# Sequential mutations in a minibinder against CTLDcp3

Target, CTLDcp3 from Macrobrachium: MQEKQEQVEGKLQEIQEKQEHIEGKLQEMQEKLQHVDINLQVPCPVPYTDVGGKCLYFHTATNDTWLNKETLCIGLDGHLLKIDDANLFYDIVNHVKAKEPDTTYFWIGGSDAATEGDWRWTDYTKVKMGTPFWGTYSMKTPQLQEPQGGTRENCICLNKNLMFYFHDYSCNYEFAGICEHNES

Starting binder, the first parent sequence: DDDDDDADGFYQLVLLYKKNGKEKSILSKPIRLKSESGAKREIERYLKKVGLKAKVKVKYNKKKKRYEVTELVPDDDDDDDVEVIHAVFLRR

A model of the two together, with the target as the first chain:
């Protein structure tokens, strides 16, 4: 019994060491693949497509609440879109005009529902306030050009009819949504 | 405590499919699932409702805490041009 336990423990240790070695090799290969990917485009996984260098999916098949759209994006290995770059914003605008002509409203990943007035993306980074992203409608009352924080309008939507600027809407409104694939 | 409790819980179906060339989706209400066989029966039921009689294989992904369809075989040609793009039960 003592010798059999020592033999099993020895094999377990050997297996564990092999696993650690394999994990190290996988890490090294993943790093090398990232360097190669700079020069080779990797296709977006279905149903995502390449828009502005990001894998995005414009879900227009049904309208739903902000939370249900986020849930759908999570099920597709993604999240509601984060827009923190003006070039990406422009690419989104062009894509929707060309490919989604019948859809006006798109949920994206910004919300202040957790802490009123504190607008955050689904990854908890801050939403950039003011121009160029926020429209005047969401800010026409406050002198500080920030969206009016409140429990009624806690989610960010792109509105095609308002030049795609960010506007805050009730999270219970049912709109299309834009999913961004999780980078791994 | 229980390893089986990781898979036992409430889940919502996220189903993305095409029917007659049009993209469609279902986000279900939460339902209780306890096993891969229970998830298989529920997914096959939803597929039948959208016009696809198929057998599926379902695996529980412990890392992502969800049931995933890993194989789908249509039973016959009465699917009315239904193509499944994605099907998972997401933990709620």
């Amino acid at each position: 019994m003592q010798e059999k336990q020592e033999q099993v423990e020895g094999k377990l240790q050997e297996i564990q060491e092999k696993q650690e070695h394999i994990e190290g090799k996988l890490q090294e290969m993943q790093e090398k693949l990232q360097h190669v990917d700079i020069n080779l485009q990797v296709p977006c996984p279905v149903p995502y497509t390449d828009v502005g260098g990001k894998c995005l999916y414009f879900h227009t098949a049904t309208n739903d609440t902000w939370l249900n759209k986020e849930t759908l994006c999570i099920g597709l290995d993604g999240h509601l879109l984060k827009i923190d770059d003006a070039n990406l914003f422009y690419d989104i605008v062009n894509h929707v005009k060309a490919k989604e002509p019948d859809t006006t409203y798109f949920w994206i990943g910004g919300s202040d529902a957790a802490t009123e007035g504190d607008w955050r993306w689904t990854d908890y980074t801050k939403v950039k306030m003011g121009t160029p992203f926020w429209g005047t409608y969401s800010m026409k009352t406050p002198q500080l050009q920030e969206p009016q924080g409140g429990t009624r309008e806690n989610c960010i939507c792109l509105n095609k009819n308002l030049m795609f600027y960010f506007h805050d809407y009730s999270c219970n409104y049912e709109f299309a949504g834009i999913c961004e694939h999780n980078e791994s | 405590d229980d390893d089986d409790d990781d898979a036992d819980g409430f889940y919502q179906l996220v189903l993305l499919y095409k029917k007659n060339g049009k993209e469609k989706s279902i986000l279900s209400k939460p339902i209780r699932l306890k096993s891969e066989s229970g998830a298989k029966r529920e997914i096959e039921r939803y597929l039948k409702k959208v016009g696809l009689k198929a057998k599926v294989k379902v695996k529980y992904n412990k890392k992502k805490k969800r049931y995933e369809v890993t194989e789908l075989v249509p039973d016959d040609d009465d699917d009315d041009d239904v193509e499944v793009i994605h099907a998972v039960f997401l933990r709620r």

Every structure and binding outcome reported here was computed from models of the target and binder together; none was measured.

**Step 1.** The mutations E23R/L27Y/R66A were introduced together and were predicted to destabilize the complex strongly, so the parent sequence was unchanged. In the parent, E23 on binder strand 2 hydrogen-bonded to and lay against the target's Y57, while L27 on the same strand rested on the target's N68 and T71. R66 on strand 5 formed a salt bridge with the target's D77 and a hydrogen bond to the backbone of its G75. The model of the variant gave no dependable placement, so its new contacts are unknown. R66A removed the positive charge facing D77, a probable contributor, but the three effects cannot be separated.

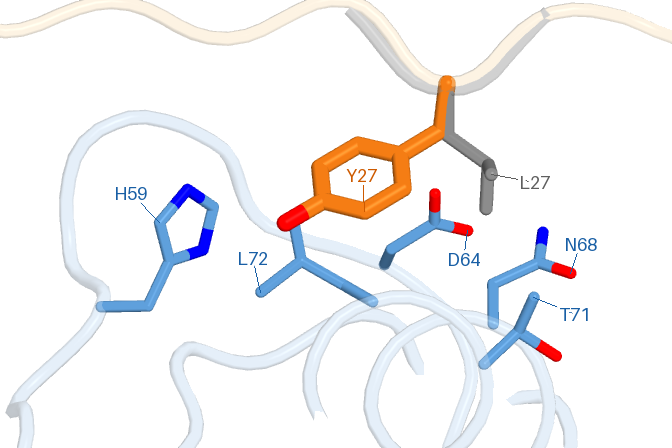
Close-up of L27Y laid onto the parent pose, with the old side chain gray, the new one orange and target residues H59, D64, N68, T71 and L72 blue. The close-ups each come from a single predicted structure, whose polar contacts are dashed; some don't hold up in repeat predictions, and the text doesn't count them.

**Step 2.** The triple mutant L16V/E23V/K64R was strongly disfavored by the calculation, and the parent sequence was retained. L16, on binder strand 1, sat against P47 and Y57 of the target; E23 reached the same Y57 through a hydrogen bond and direct contact; and K64, in a loop, paired with the target's D77. No reliable pose was obtained for the variant. Valine cannot make the side-chain hydrogen bond that glutamate made to Y57, which may have contributed, although the other two changes were present as well.

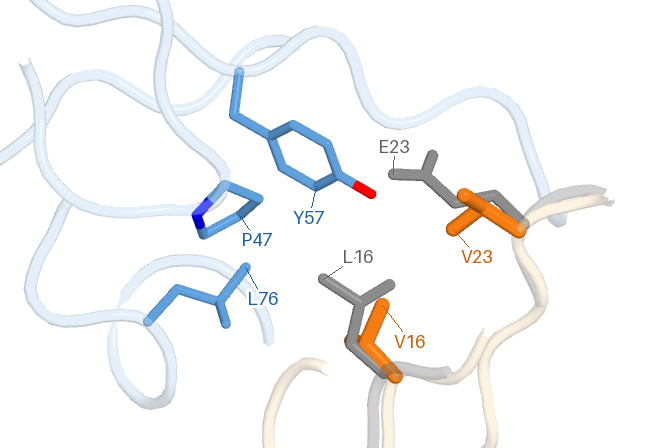
Close-up of E23V and L16V laid onto the parent pose, with target residues P47, Y57 and L76.

**Step 3.** L16V was made alone, and it was predicted to be severely damaging; leucine stayed in the parent sequence. This residue filled a contact with the target's P47 and Y57. Valine is also apolar but is smaller, so the likely inference is that this site depends on the reach of leucine as well as on its greasy character. The variant's own contacts could not be read, because its modeled position was not trustworthy.

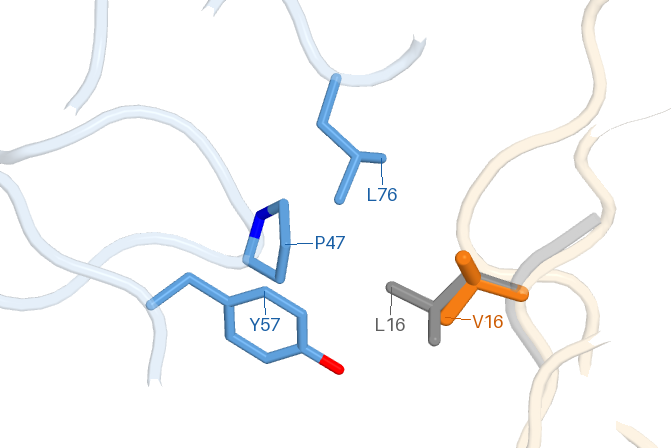
Close-up of L16V laid onto the parent pose, with target residues P47, Y57 and L76.

**Step 4.** P30L, a single mutation in a binder loop, was predicted to destabilize the complex strongly and was not carried forward. P30 had no lasting contact with the target, so the interface does not explain the result. Proline restricts the backbone more than leucine does, and an indirect effect on the shape of the binder is possible, but the model does not establish it.

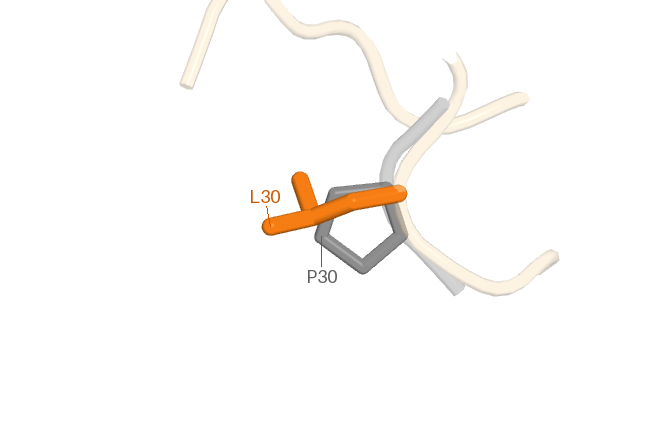
Close-up of P30L laid onto the parent pose, with no target residue near enough to be drawn.

**Step 5.** K64R, again a single mutation, was strongly disfavored by the calculation, and lysine was kept. K64 formed a salt bridge with the target's D77 from its loop. Arginine carries the same positive charge, so charge alone cannot account for the loss. Its larger, differently shaped end group may have suited this spot less well, but the variant had no convincing pose in which to check this.

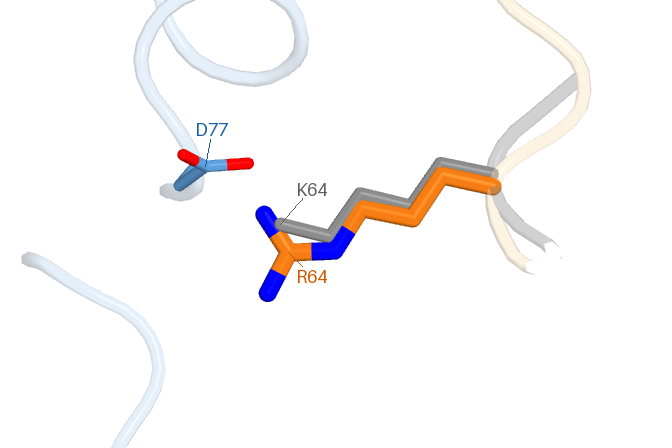
Close-up of K64R laid onto the parent pose, with target residue D77.

**Step 6.** The mutations Q12R/K40R/D78S were combined and were predicted to stabilize the complex, so all three entered the parent sequence. On binder strand 1, Q12 had made only marginal contact with the target's T71, whereas R12 formed a hydrogen bond to the target's N68. Positions 40, on the helix, and 78, in a loop, touched nothing on the target before or after. The new polar contact at R12 is a plausible source of the gain, but the other two mutations were never separated from it.

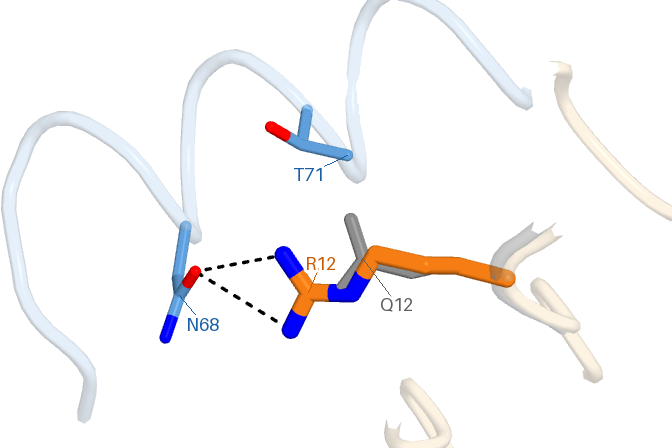
Close-up of Q12R, with target residues N68 and T71.

**Step 7.** The next set, R66Y/H86N/V88T, was predicted to be highly damaging, and the parent sequence from step 6 stood. R66 was paired with the target's D77. On strand 6, H86 hydrogen-bonded to the backbone of the target's G75 and touched its L76, while V88 lay against G75. The variant could not be placed with confidence. Tyrosine lacks the positive charge that arginine offered to D77, which may explain part of the loss; the shares of H86N and V88T remain unknown.

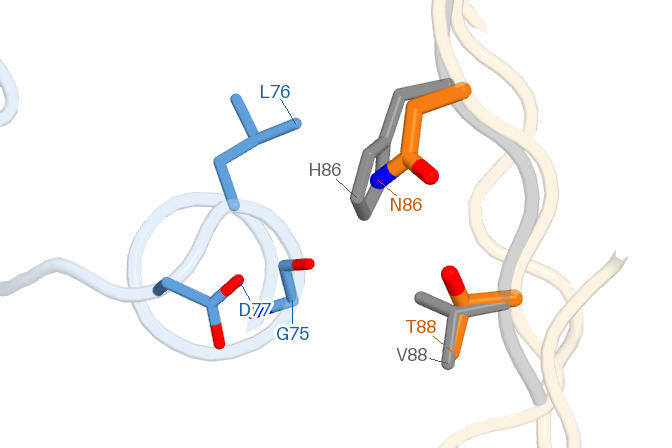
Close-up of H86N and V88T laid onto the parent pose, with target residues G75, L76 and D77.

**Step 8.** V14I/E42A/F89L was favored by the calculation, and the three mutations joined the parent sequence. I14, on strand 1, kept the contact with the target's L72 that V14 had made but lost the one with G75. E42 on the helix and F89 on strand 6 had no steady target contact, and neither did their replacements. Elsewhere, R66 regained a hydrogen bond to the backbone of G75, while E23 no longer lay against Y57 and L90 lost contact with T71 and G75. With contacts both gained and lost, the interface does not clearly explain the improvement, and no single mutation can be credited.

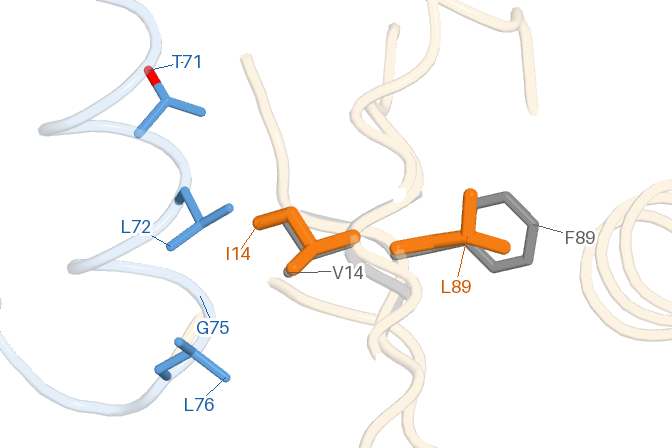
Close-up of V14I and F89L, with target residues T71, L72, G75 and L76.

**Step 9.** R12Q/R66Y/L90R was predicted to destabilize the complex strongly, leaving the parent sequence as it was. R12 had been hydrogen-bonded to the target's N68, R66 had held D77 and the backbone of G75, and L90, on strand 6, had rested on I74. No firm arrangement emerged for the variant. L90R placed a charge where an apolar side chain had met the apolar I74, a likely mismatch, but R66Y also removed a charge from the D77 site in the same design.

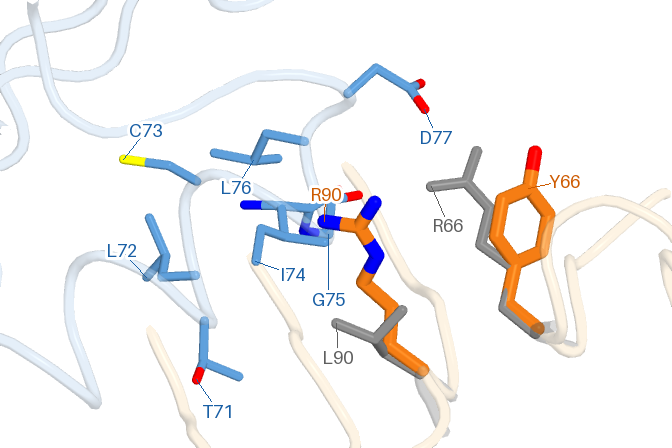
Close-up of L90R and R66Y laid onto the parent pose, with target residues T71, L72, C73, I74, G75, L76 and D77.

**Step 10.** With K24A/L27Y/L90V, the complex was again predicted to be much less stable, and the mutations were set aside. K24 had only grazed the target's A61, L27 had sat against N68, and L90 had covered I74. Valine at position 90 is apolar like leucine but smaller, and tyrosine at position 27 is bulkier and carries a hydroxyl group. Either change in size may have mattered; the model of the variant was too uncertain to show which.

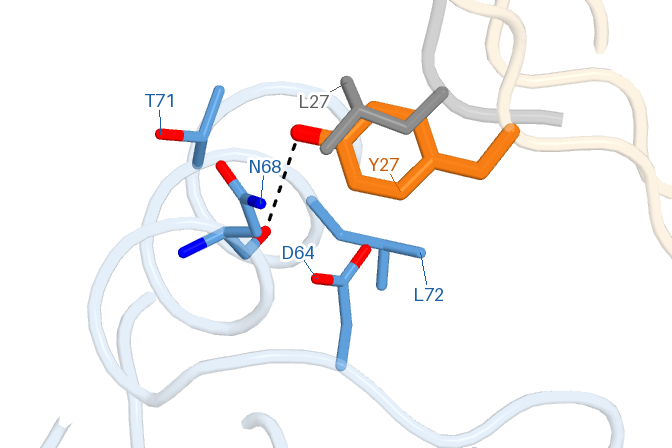
Close-up of L27Y, with target residues D64, N68, T71 and L72.

**Step 11.** L27I/R66E/L90D was strongly disfavored by the calculation and was not adopted. The parent had L27 against the target's N68, R66 bound to D77 and the backbone of G75, and L90 against I74. R66E reversed the charge opposite the negative D77, so repulsion is a reasonable inference. The result says little about L27I, the mildest of the three mutations, because it was not tested apart from the others.

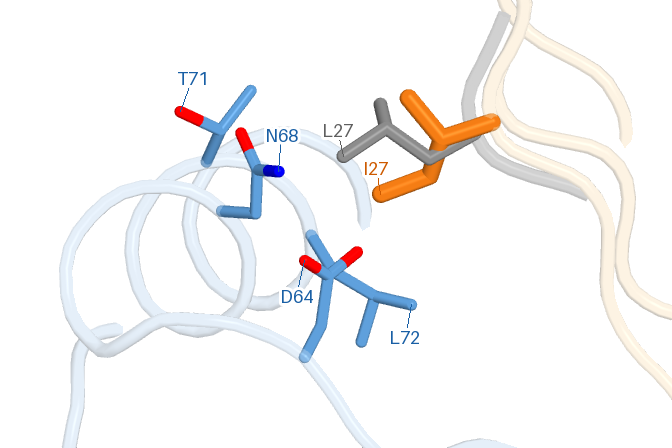
Close-up of L27I laid onto the parent pose, with target residues D64, N68, T71 and L72.

**Step 12.** R92Q, a single mutation at the binder's last residue, was predicted to be advantageous and became part of the parent sequence. Both arginine and glutamine made only slight contact with the target's T71, and no other contact changed. The mutation removed a positive charge, but the contacts do not show why that should have helped.

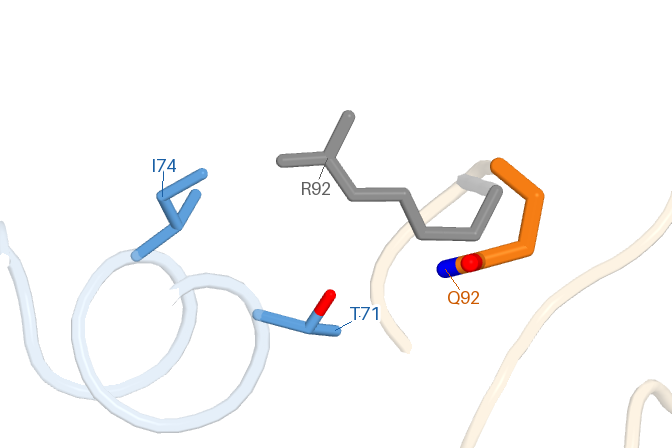
Close-up of R92Q, with target residues T71 and I74.

**Step 13.** The combination V56L/R66K/L72Y was predicted to destabilize the complex, though less drastically than a complete loss of the binding pose, and the parent sequence was kept. K66 retained both the salt bridge with the target's D77 and the hydrogen bond to the backbone of G75. Binder positions 56 and 72 had no steady target contact before or after. The binder's L16 gained contact with L76, K64 with D77 and L90 with T71, but H86 lost its hydrogen bond to the backbone of G75. That loss may have outweighed the gains, although its cause among the three mutations is unresolved.

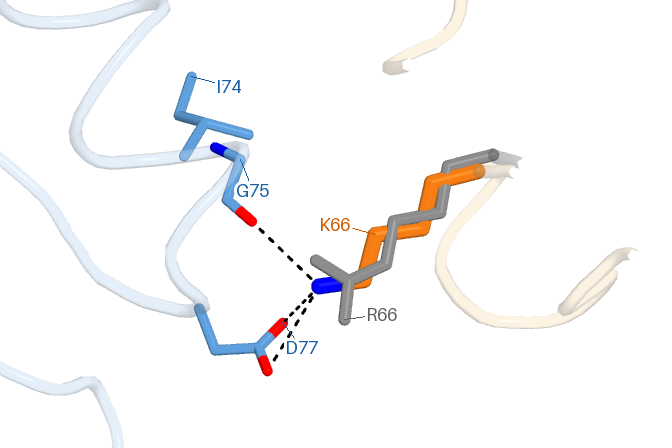
Close-up of R66K, with target residues I74, G75 and D77.

**Step 14.** L27N/R66L/L90G was predicted to be severely damaging, and none of it was retained. L27 had contacted the target's N68, R66 had engaged D77 and the backbone of G75, and L90 had met I74. Glycine has no side chain with which to cover I74, and leucine has no charge to offer D77. Both losses fit the outcome, but the variant had no dependable pose and the mutations were not separated.

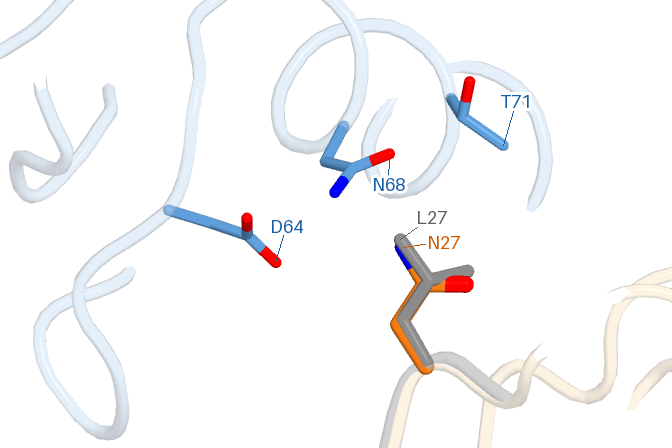
Close-up of L27N laid onto the parent pose, with target residues D64, N68 and T71.

**Step 15.** I14R/S25D/L90W was predicted to destabilize the complex strongly, so the parent sequence did not change. I14 had rested on the target's L72, S25 on strand 2 had both hydrogen-bonded to and touched H59, and L90 had lain against I74. I14R exchanged an apolar side chain for a charged one beside the apolar L72, which probably counted against it. The contributions of S25D and the much larger tryptophan at position 90 cannot be judged separately.

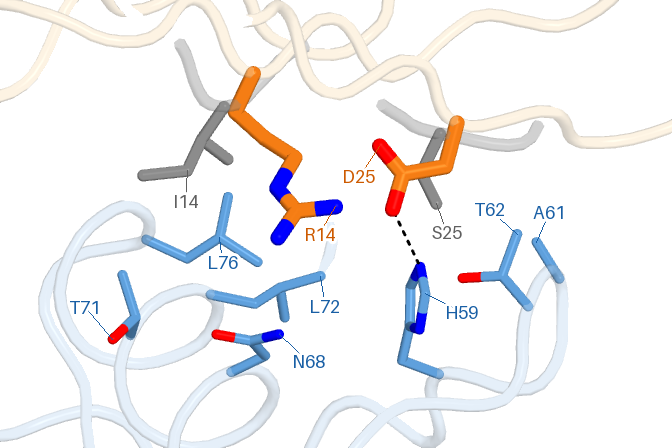
Close-up of S25D and I14R, with target residues H59, A61, T62, N68, T71, L72 and L76.

**Step 16.** L27H/R66N/Q92Y was strongly disfavored by the calculation and was discarded. L27 had been in contact with the target's N68, R66 had bound D77 and the backbone of G75, and Q92 had only skimmed T71. Asparagine is polar but uncharged, so it could not replace the salt bridge to D77. This is a likely part of the loss, not a proven cause.

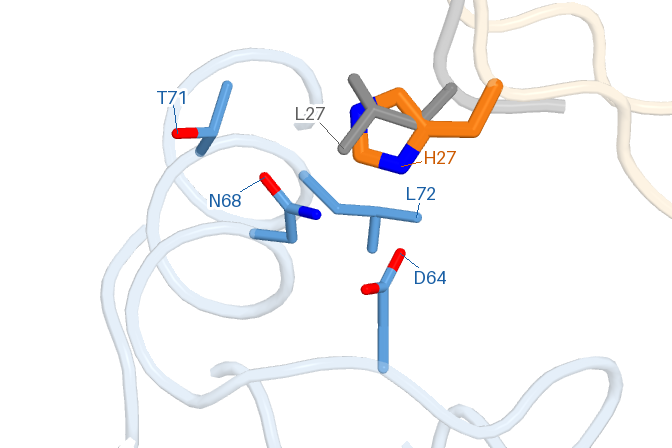
Close-up of L27H laid onto the parent pose, with target residues D64, N68, T71 and L72.

**Step 17.** R12L/V88K/Q92N was predicted to be highly damaging, and the parent sequence remained in place. R12 had supplied the hydrogen bond to the target's N68, V88 had lain against G75, and Q92 had made a faint contact with T71. Leucine cannot form the side-chain hydrogen bond that arginine made, which may have contributed, but the effects of V88K and Q92N were not isolated.

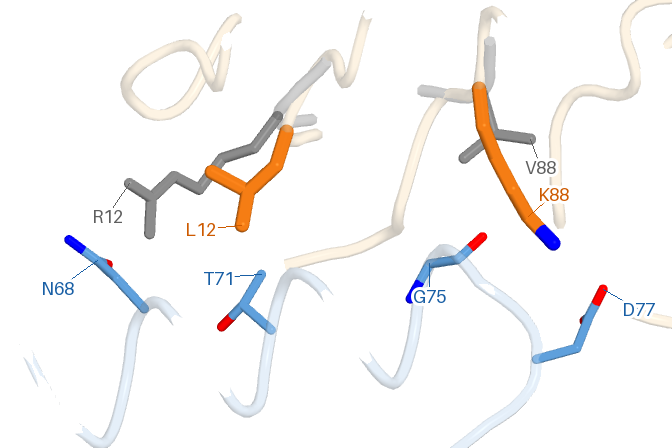
Close-up of V88K and R12L laid onto the parent pose, with target residues N68, T71, G75 and D77.

The best design was therefore the parent sequence established at step 12. It differed from the starting binder by Q12R/V14I/K40R/E42A/D78S/F89L/R92Q and was predicted to form a far more favorable complex, with a confidently modeled interface.

Final binder: DDDDDDADGFYRLILLYKKNGKEKSILSKPIRLKSESGARRAIERYLKKVGLKAKVKVKYNKKKKRYEVTELVPDDDSDDDVEVIHAVLLRQ

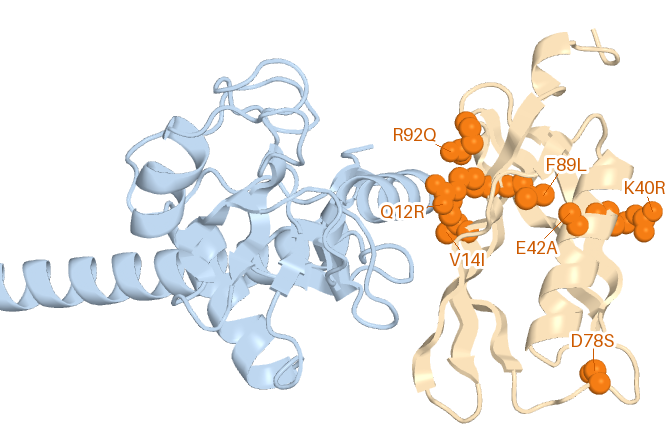
The whole final complex, with the target pale blue, the binder pale orange and the side chains that differ from the start shown as orange spheres.

**What this target wants from a binder**

The predictions favor a binder that combines apolar contacts with well-placed polar and charged ones. The clearest evidence comes from single mutations. Position 16 favored leucine over valine against the target's P47 and Y57, and position 64 favored lysine over arginine opposite D77. P30 was also worth keeping, despite having no target contact, and glutamine was preferred to arginine at position 92.

Other lessons are less certain because the mutations came in groups. At position 66, arginine served both D77 and the backbone of G75. Every design that replaced it fared worse; lysine preserved the contacts and came with the smaller loss, while uncharged or negative replacements accompanied large ones. Arginine at position 12 reached N68 and isoleucine at position 14 met L72, each within a favored group. Leucines at positions 27 and 90 covered N68 and I74, and no design that replaced either was favored, even with another apolar residue. E23, S25, H86 and V88 completed the interface through Y57, H59, G75 and L76, and none of the groups that altered them was favored.

The predictions therefore advise against removing the positive charges facing D77, placing charge against L72 or I74, and assuming that a similar side chain will substitute freely. Mutations away from the interface can accompany gains, but their individual value here remains unresolved.